# Designing a minibinder against a Devosia DUF6894 domain-containing protein

Target sequence: MERYFFNHRDADGHLEMDIDGIILPSLNNALDEASFAARGAVALAEQQTEGCFEIEDAGRRLVARVPYAVRDEN

Starting binder: EEEEEEEEEEERLERILRFIIEYLQRYLAAFERARANADDDDDDALSEEELFEMFIASFRNFLRFIMSILSKRQ

Predicted complex (target, then binder):
């Protein structure tokens, strides 16, 4: 069990820091949460959107990045 | 015109609700697994109490992210 923080960086480079974090069993669980959130961002987009979830461990070290992008393409 | 905007908003709400439901179903499956493992002793098993706290923290964070997306598009 370790606390993971799920920071969100949008297309403008704005970083929204996760202050509370989530205590999860492993990095795999953190990746699952970020991936699901990323799919939610894509599913809810009306137009092109992109961003990235930056997963940090309890020491505020970046341990994973989950990018997402939606293209409003033909 | 006003009716068309309501229909589009209603469709967006439906997508949001569907995605929230999928999120809840993920955790419901995890709860069922935790309950089954409580009888069989699995080293990887989370207690129902631990999983509930994980779910609450994760869901709160997920909702905050969804609301952030919605405010950017409204």
């Amino acid at each position: 069990m370790e606390r993971y923080f799920f920071n969100h960086r949008d297309a403008d480079g704005h970083l929204e820091m996760d202050i509370d974090g989530i205590i999860l069993p492993s990095l795999n669980n953190a990746l699952d949460e970020a991936s699901f959130a990323a799919r939610g961002a894509v599913a809810l987009a009306e137009q092109q959107t992109e961003g990235c979830f930056e997963i940090e461990d309890a020491g505020r070290r970046l341990v994973a990045r989950v990018p997402y992008a939606v293209r409003d393409e033909n | 015109e006003e009716e068309e905007e309501e229909e589009e908003e209603e469709e967006r709400l439906e997508r949001i609700l569907r995605f929230i439901i999928e999120y809840l179903q993920r955790y419901l499956a995890a709860f069922e697994r935790a309950r089954a493992n409580a009888d069989d002793d699995d080293d990887d098993a989370l207690s129902e109490e631990e999983l509930f706290e994980m779910f609450i923290a994760s869901f709160r964070n997920f909702l905050r992210f969804i609301m952030s997306i919605l405010s950017k598009r409204q």

All structures and effects on binding described here are computational predictions, not measurements.

## The target's helical face and neighbouring strands

The starting binder is the first reference. Mutating it with Phe19→Tyr, Ser58→Arg and Asn61→Leu gives a poorer predicted binder. In the reference, Phe19 lies against target Phe36, Arg39 and Gly40, Ser58 hydrogen-bonds to target Glu33, and Asn61 touches target Ile22. The mutant cannot be placed reliably, but an added hydroxyl or a long arginine may crowd these sites.

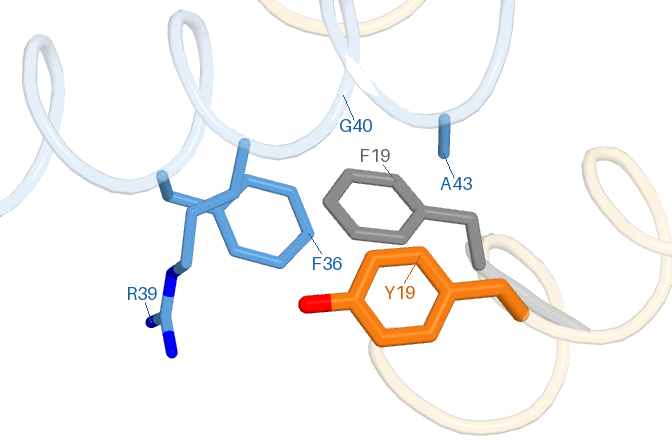
Phe19→Tyr beside target Phe36, Arg39, Gly40 and Ala43, with the old side chain gray, the new one orange and target residues blue. These views use one predicted model apiece and draw its polar contacts as dashes; the text goes by what most predictions agree on, which may be fewer bonds.

Arg26→Gln, Arg64→Ala and Phe65→Tyr are predicted to weaken binding greatly. The arginines originally form salt bridges with target Glu33 and Asp18, respectively, while Phe65 sits among target His8, Ala37, Ala41 and Phe53. The new arrangement is uncertain; losing charge pairs while bringing a hydroxyl to a mostly nonpolar pocket could be costly.

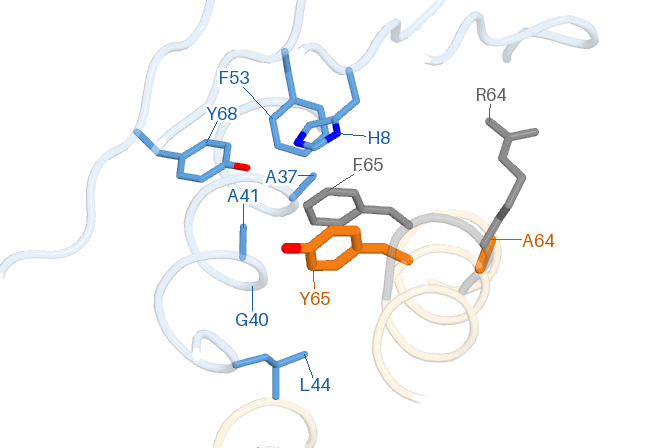
Phe65→Tyr and Arg64→Ala, with target residues including His8, Ala37, Ala41 and Phe53.

With Tyr27→His, Asn61→Tyr and Lys72→Gln, the design is predicted to bind more weakly. No dependable complex emerges. The loss may involve Tyr27's hydrogen bond to target Glu33, Lys72's salt bridge to target Asp10, or extra bulk beside target Ile22.

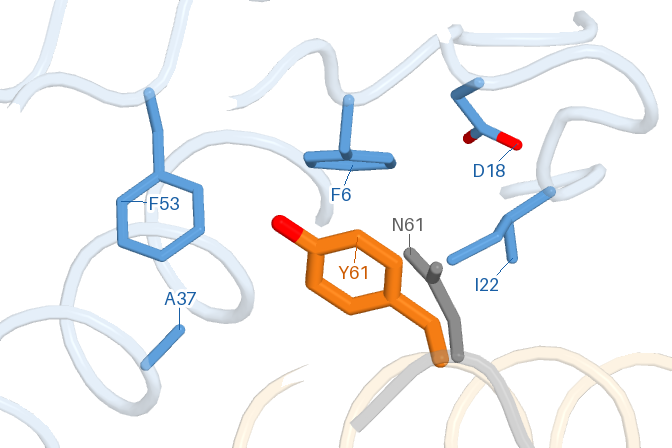
Asn61→Tyr with target Phe6, Asp18, Ile22, Ala37 and Phe53.

Leu46→Arg with Met54→Leu is expected to reduce affinity. Leu46, in a binder loop, normally touches target Met1 and Pro25, and Met54, on the second helix, meets target Leu24 and Pro25. A charge and a branched side chain may suit this nonpolar patch less well, although their placement is unresolved.

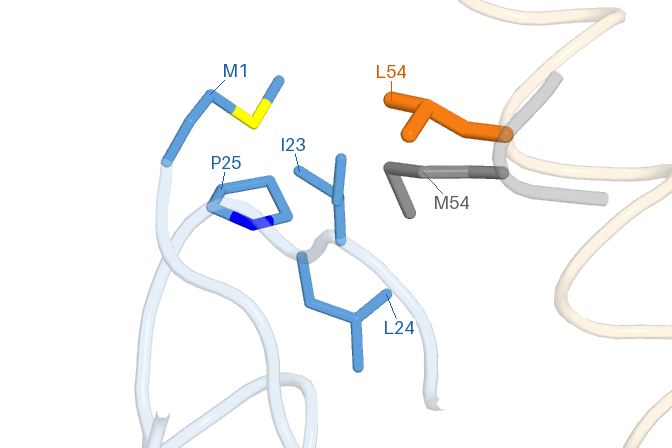
Met54→Leu with target Met1, Ile23, Leu24 and Pro25.

Tyr23→Glu, Leu46→Val and Phe65→Met leave predicted binding about the same, and the reference stays. Binder Glu23 still touches target Phe36, while Val46 only grazes target Met1. Met65 keeps target Ala37 and Phe53 and reaches target Phe6, Glu33 and Ala34, suggesting that the pocket accepts a flexible hydrophobic chain in place of a ring.

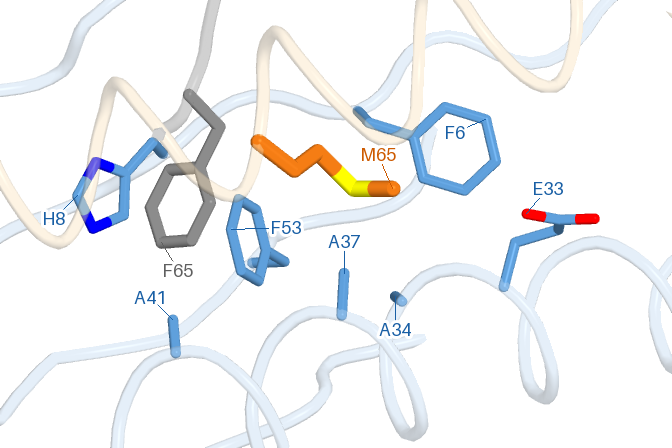
Phe65→Met among target residues including Phe6, His8, Ala37 and Phe53.

Phe62→Ile, Phe65→Gly and Lys72→Gln make a much poorer predicted binder, with no trustworthy placement. Binder Phe62 only brushes target Phe36 in the reference, and Lys72 pairs with target Asp10. Glycine at 65 is a likely culprit, since it offers the pocket no side chain and tends to destabilize helices.

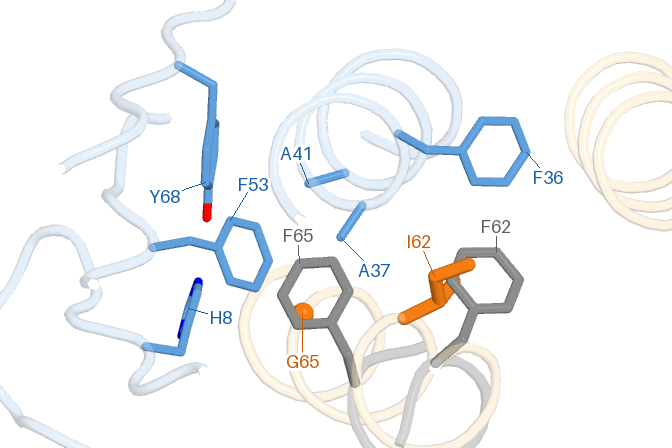
Phe65→Gly and Phe62→Ile, with target residues including Phe36, Ala37, Ala41 and Phe53.

## Around target Glu33, Phe36 and Ile22

Glu22→Gln, Tyr23→Val and Tyr27→His are predicted to weaken binding. On the binder's first helix, Glu22 originally skims target Phe36, Tyr23 rests against it, and Tyr27 bonds to target Glu33. Smaller replacements for the tyrosines may cover this surface poorly, but the new contacts are unknown.

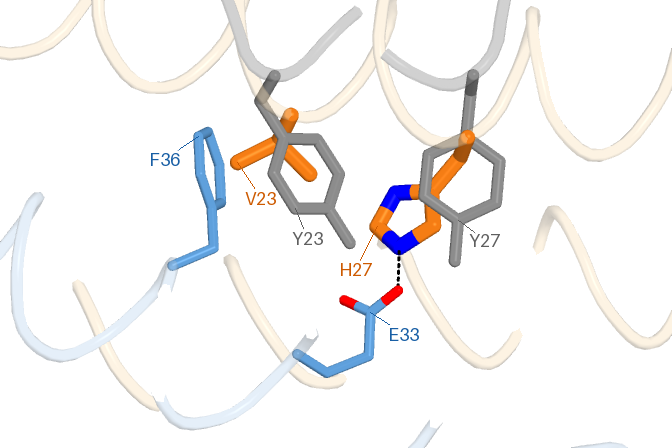
Tyr23→Val and Tyr27→His beside target Glu33 and Phe36.

The mutant carrying Arg15→His, Glu22→Lys and Ser58→His is predicted to bind far more weakly, and its position on the target is unclear. Histidine may be too short to reproduce Arg15's hydrogen bond to the backbone of target Ala43, and too bulky to replace Ser58 beside target Glu33. The charge reversal at 22 could also contribute.

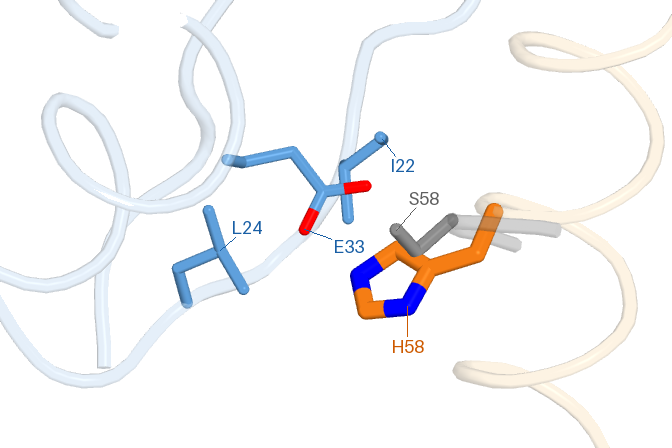
Ser58→His with target Ile22, Leu24 and Glu33.

Reduced affinity is expected from Arg15→Ala with Tyr27→Leu. Neither new side chain can make its predecessor's hydrogen bond, to target Ala43 and Glu33 respectively. Without a reliable structure, that explanation remains tentative.

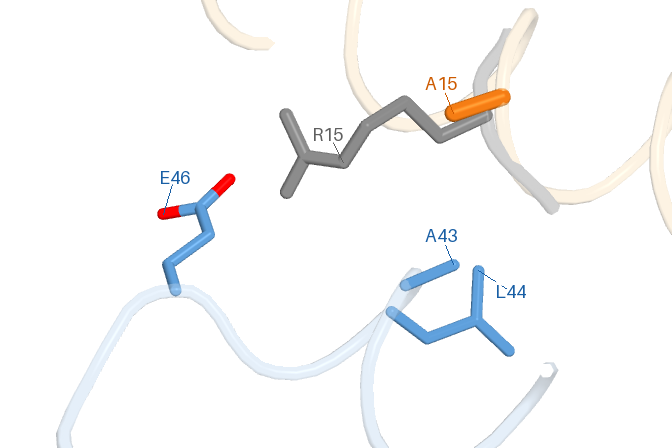
Arg15→Ala with target Ala43, Leu44 and Glu46.

Glu22→Asp, Met54→Pro and Ala57→Asn are expected to reduce affinity sharply. Binder Met54 and Ala57 normally cover target Leu24, Pro25 and Ile22. The mutant has no settled binding mode, but proline lacks a backbone amide hydrogen and plausibly disrupts the second helix.

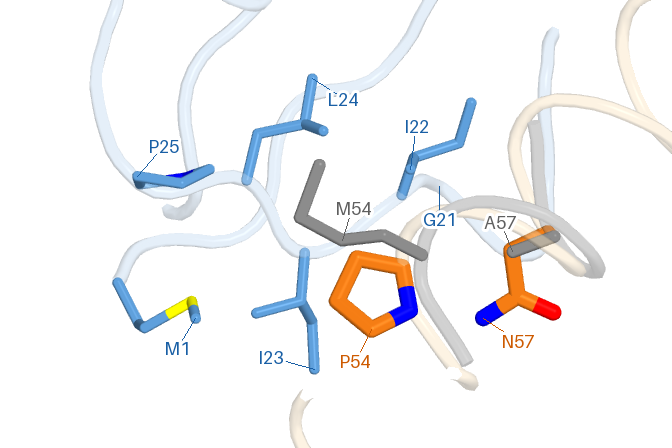
Met54→Pro and Ala57→Asn, with target residues including Ile22, Leu24 and Pro25.

Combining Phe19→Tyr, Tyr27→Leu and Arg73→Ala yields a poorer predicted binder whose contacts cannot be assigned. Binder Arg73 hardly reaches target Gln47 to begin with. Suspicion therefore falls on the hydroxyl added near target Gly40 or the tyrosine removed beside target Glu33, both seen in earlier unfavourable combinations.

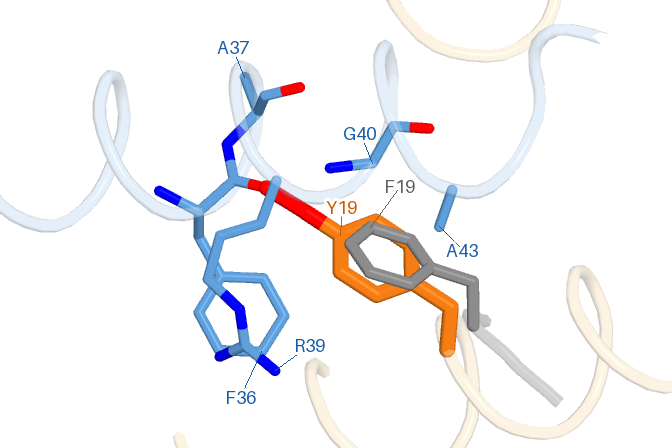
Phe19→Tyr with target Phe36, Ala37, Arg39, Gly40 and Ala43.

Predicted binding is essentially unchanged by Ile16→Val, Tyr23→Lys and Asn61→Ser, so they are not kept. Val16 retains contact with target Leu44, while Ser61 nearly loses target Ile22. Lys23 lies along target Phe36 and forms a salt bridge with target Glu33, which loses its bonds to binder Arg26 and Tyr27. These gains and losses may cancel.

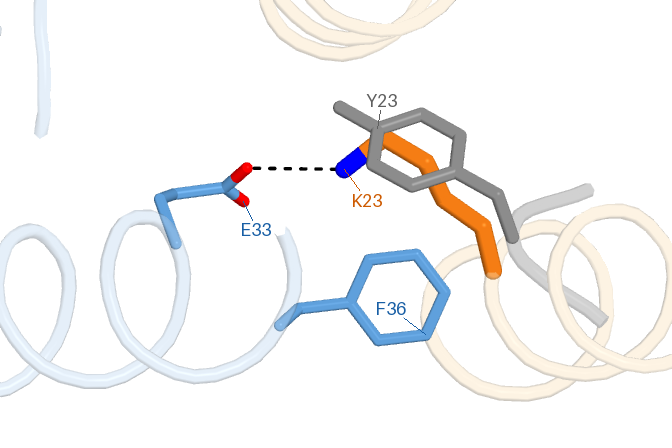
Tyr23→Lys beside target Glu33 and Phe36.

## The pocket and the end of the target helix

Phe65→Leu, Lys72→Gly and Arg73→Gln have little net effect on predicted affinity, leaving the reference in place. Leu65 contacts target Phe6, Ala37 and Phe53, again suggesting that nonpolar bulk suffices here. Gly72 gives up the salt bridge to target Asp10, Gln73 meets target Ala45, and binder Tyr27 and Ser58 lose their hydrogen bonds to target Glu33. These polar links appear dispensable in this setting.

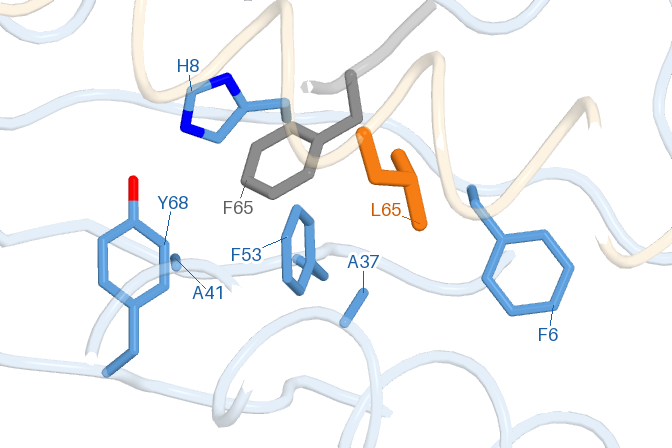
Phe65→Leu among target residues including Phe6, Ala37 and Phe53.

Arg15→Lys, Tyr23→Lys and Ala57→Asp produce a better predicted binder, which becomes the reference. Lys15 preserves the backbone hydrogen bond to target Ala43, and Asp57 stays against target Ile22. Lys23 again takes over target Glu33 from binder Arg26 and Tyr27, while binder Phe19 gains contact with target Ala43. Because Lys23 also appeared in a neutral mutant, it cannot be credited alone.

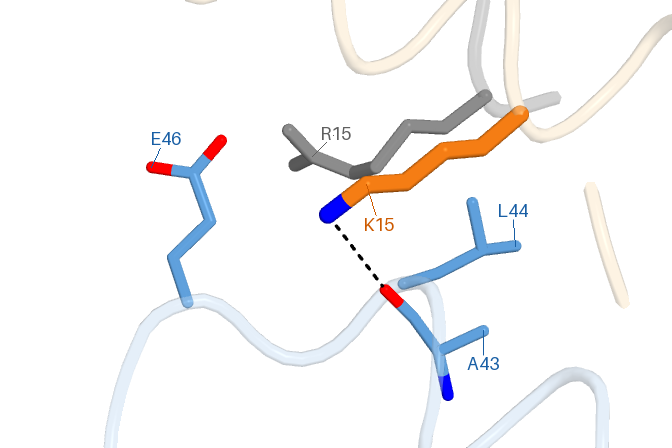
Arg15→Lys with target Ala43, Leu44 and Glu46.

Adding Glu1→Ser and Ile69→Leu is predicted to strengthen binding greatly, and both enter the reference. Binder position 1 has no lasting target contact before or after. Ile69 touches target Ala41 and Leu44, whereas Leu69 keeps only the former. Elsewhere, binder Arg60 and Asn61 gain hydrogen bonds to the target's Gly21 backbone and Asp18, respectively. Leucine may let the second helix settle differently, but its own contacts do not explain the gain.

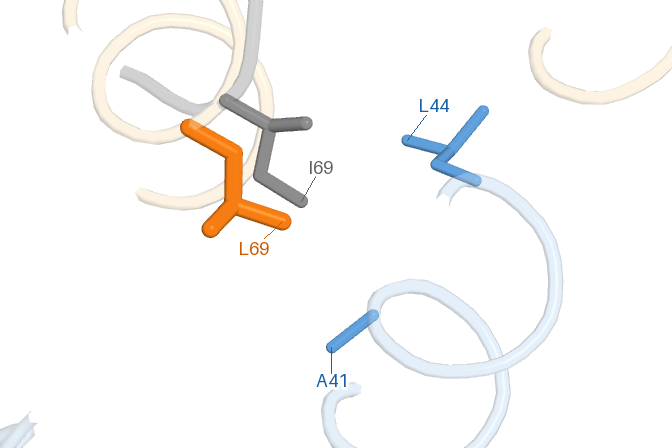
Ile69→Leu beside target Ala41 and Leu44.

Against this reference, the mutant with Glu8→Met, Arg12→Lys and Lys23→Arg is predicted to bind much more weakly and is set aside. Met8 removes a like-charge approach to target Glu46, and Lys12 and Arg23 preserve the salt bridges to target Glu46 and Glu33. However, binder Lys15 and Arg60 lose their hydrogen bonds to the target backbone, and Phe19 leaves target Ala43. The cost may thus arise away from the mutated sites.

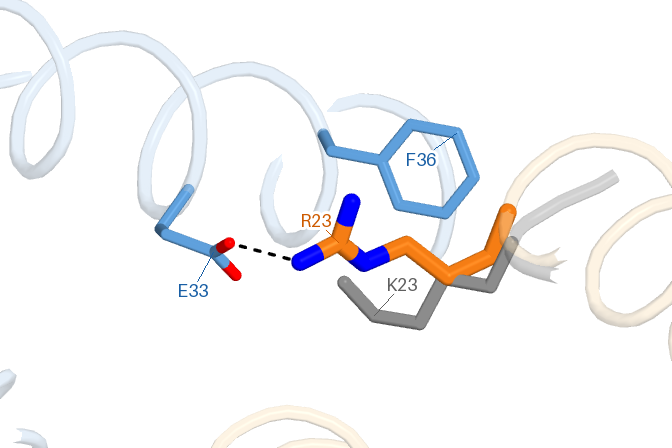
Lys23→Arg beside target Glu33 and Phe36.

Glu2→Pro, Arg12→Val and Ser47→Thr are expected to enhance affinity and are carried forward. Binder positions 2 and 47 make no persistent target contact in either form. Val12 gives up the salt bridge to target Glu46 and only grazes target Leu44, so the contacts leave the improvement unexplained.

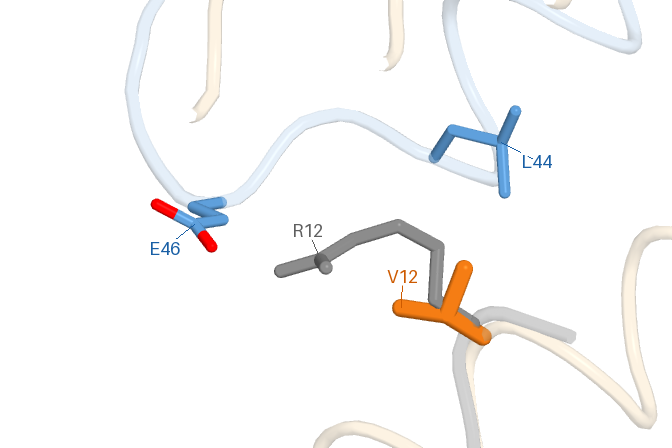
Arg12→Val with target Leu44 and Glu46.

## The interface as a whole

The best design combines Glu1→Ser, Glu2→Pro, Arg12→Val, Arg15→Lys, Tyr23→Lys, Ser47→Thr, Ala57→Asp and Ile69→Leu. Its interface is modelled with confidence, and it is predicted to bind far more tightly than the starting binder.

Final sequence: SPEEEEEEEEEVLEKILRFIIEKLQRYLAAFERARANADDDDDDALTEEELFEMFIDSFRNFLRFIMSLLSKRQ

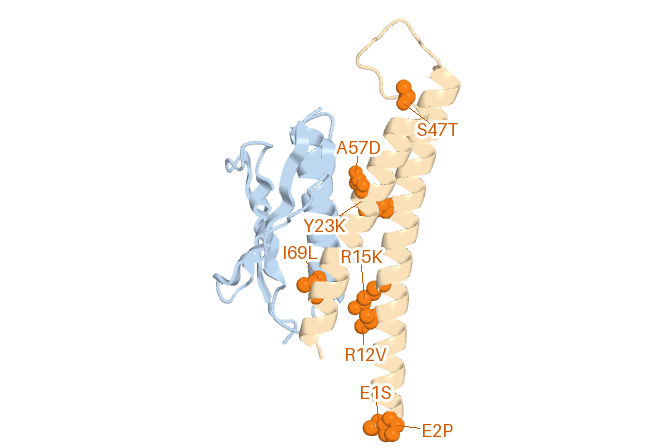
The final complex, with the target pale blue, the binder pale orange and side chains that differ from the start as orange spheres.

The predictions favor a nonpolar centre: binder Phe19 against target Phe36 and Gly40, Ile16 and Ile66 against target Leu44, and Leu69 against target Ala41. Binder position 65 appears to need hydrophobic bulk for the pocket at target Ala37 and Phe53, with phenylalanine, methionine and leucine all tolerated. Binder Leu46 and Met54 cover the patch around target Pro25.

Around this centre, the favored design places Lys15 at the backbone of target Ala43, Lys23 and Ser58 at target Glu33, and Arg60, Asn61 and Arg64 along the target's acidic Glu16, Asp18 and Asp20. Salt bridges from binder positions 12 and 72 appear optional.

The predictions argue against glycine or tyrosine at binder position 65, tyrosine at 19, proline at 54, bulky residues at 58, and histidine or leucine in place of Tyr27. Each was tried only alongside other mutations, so these cautions are inferences from combinations.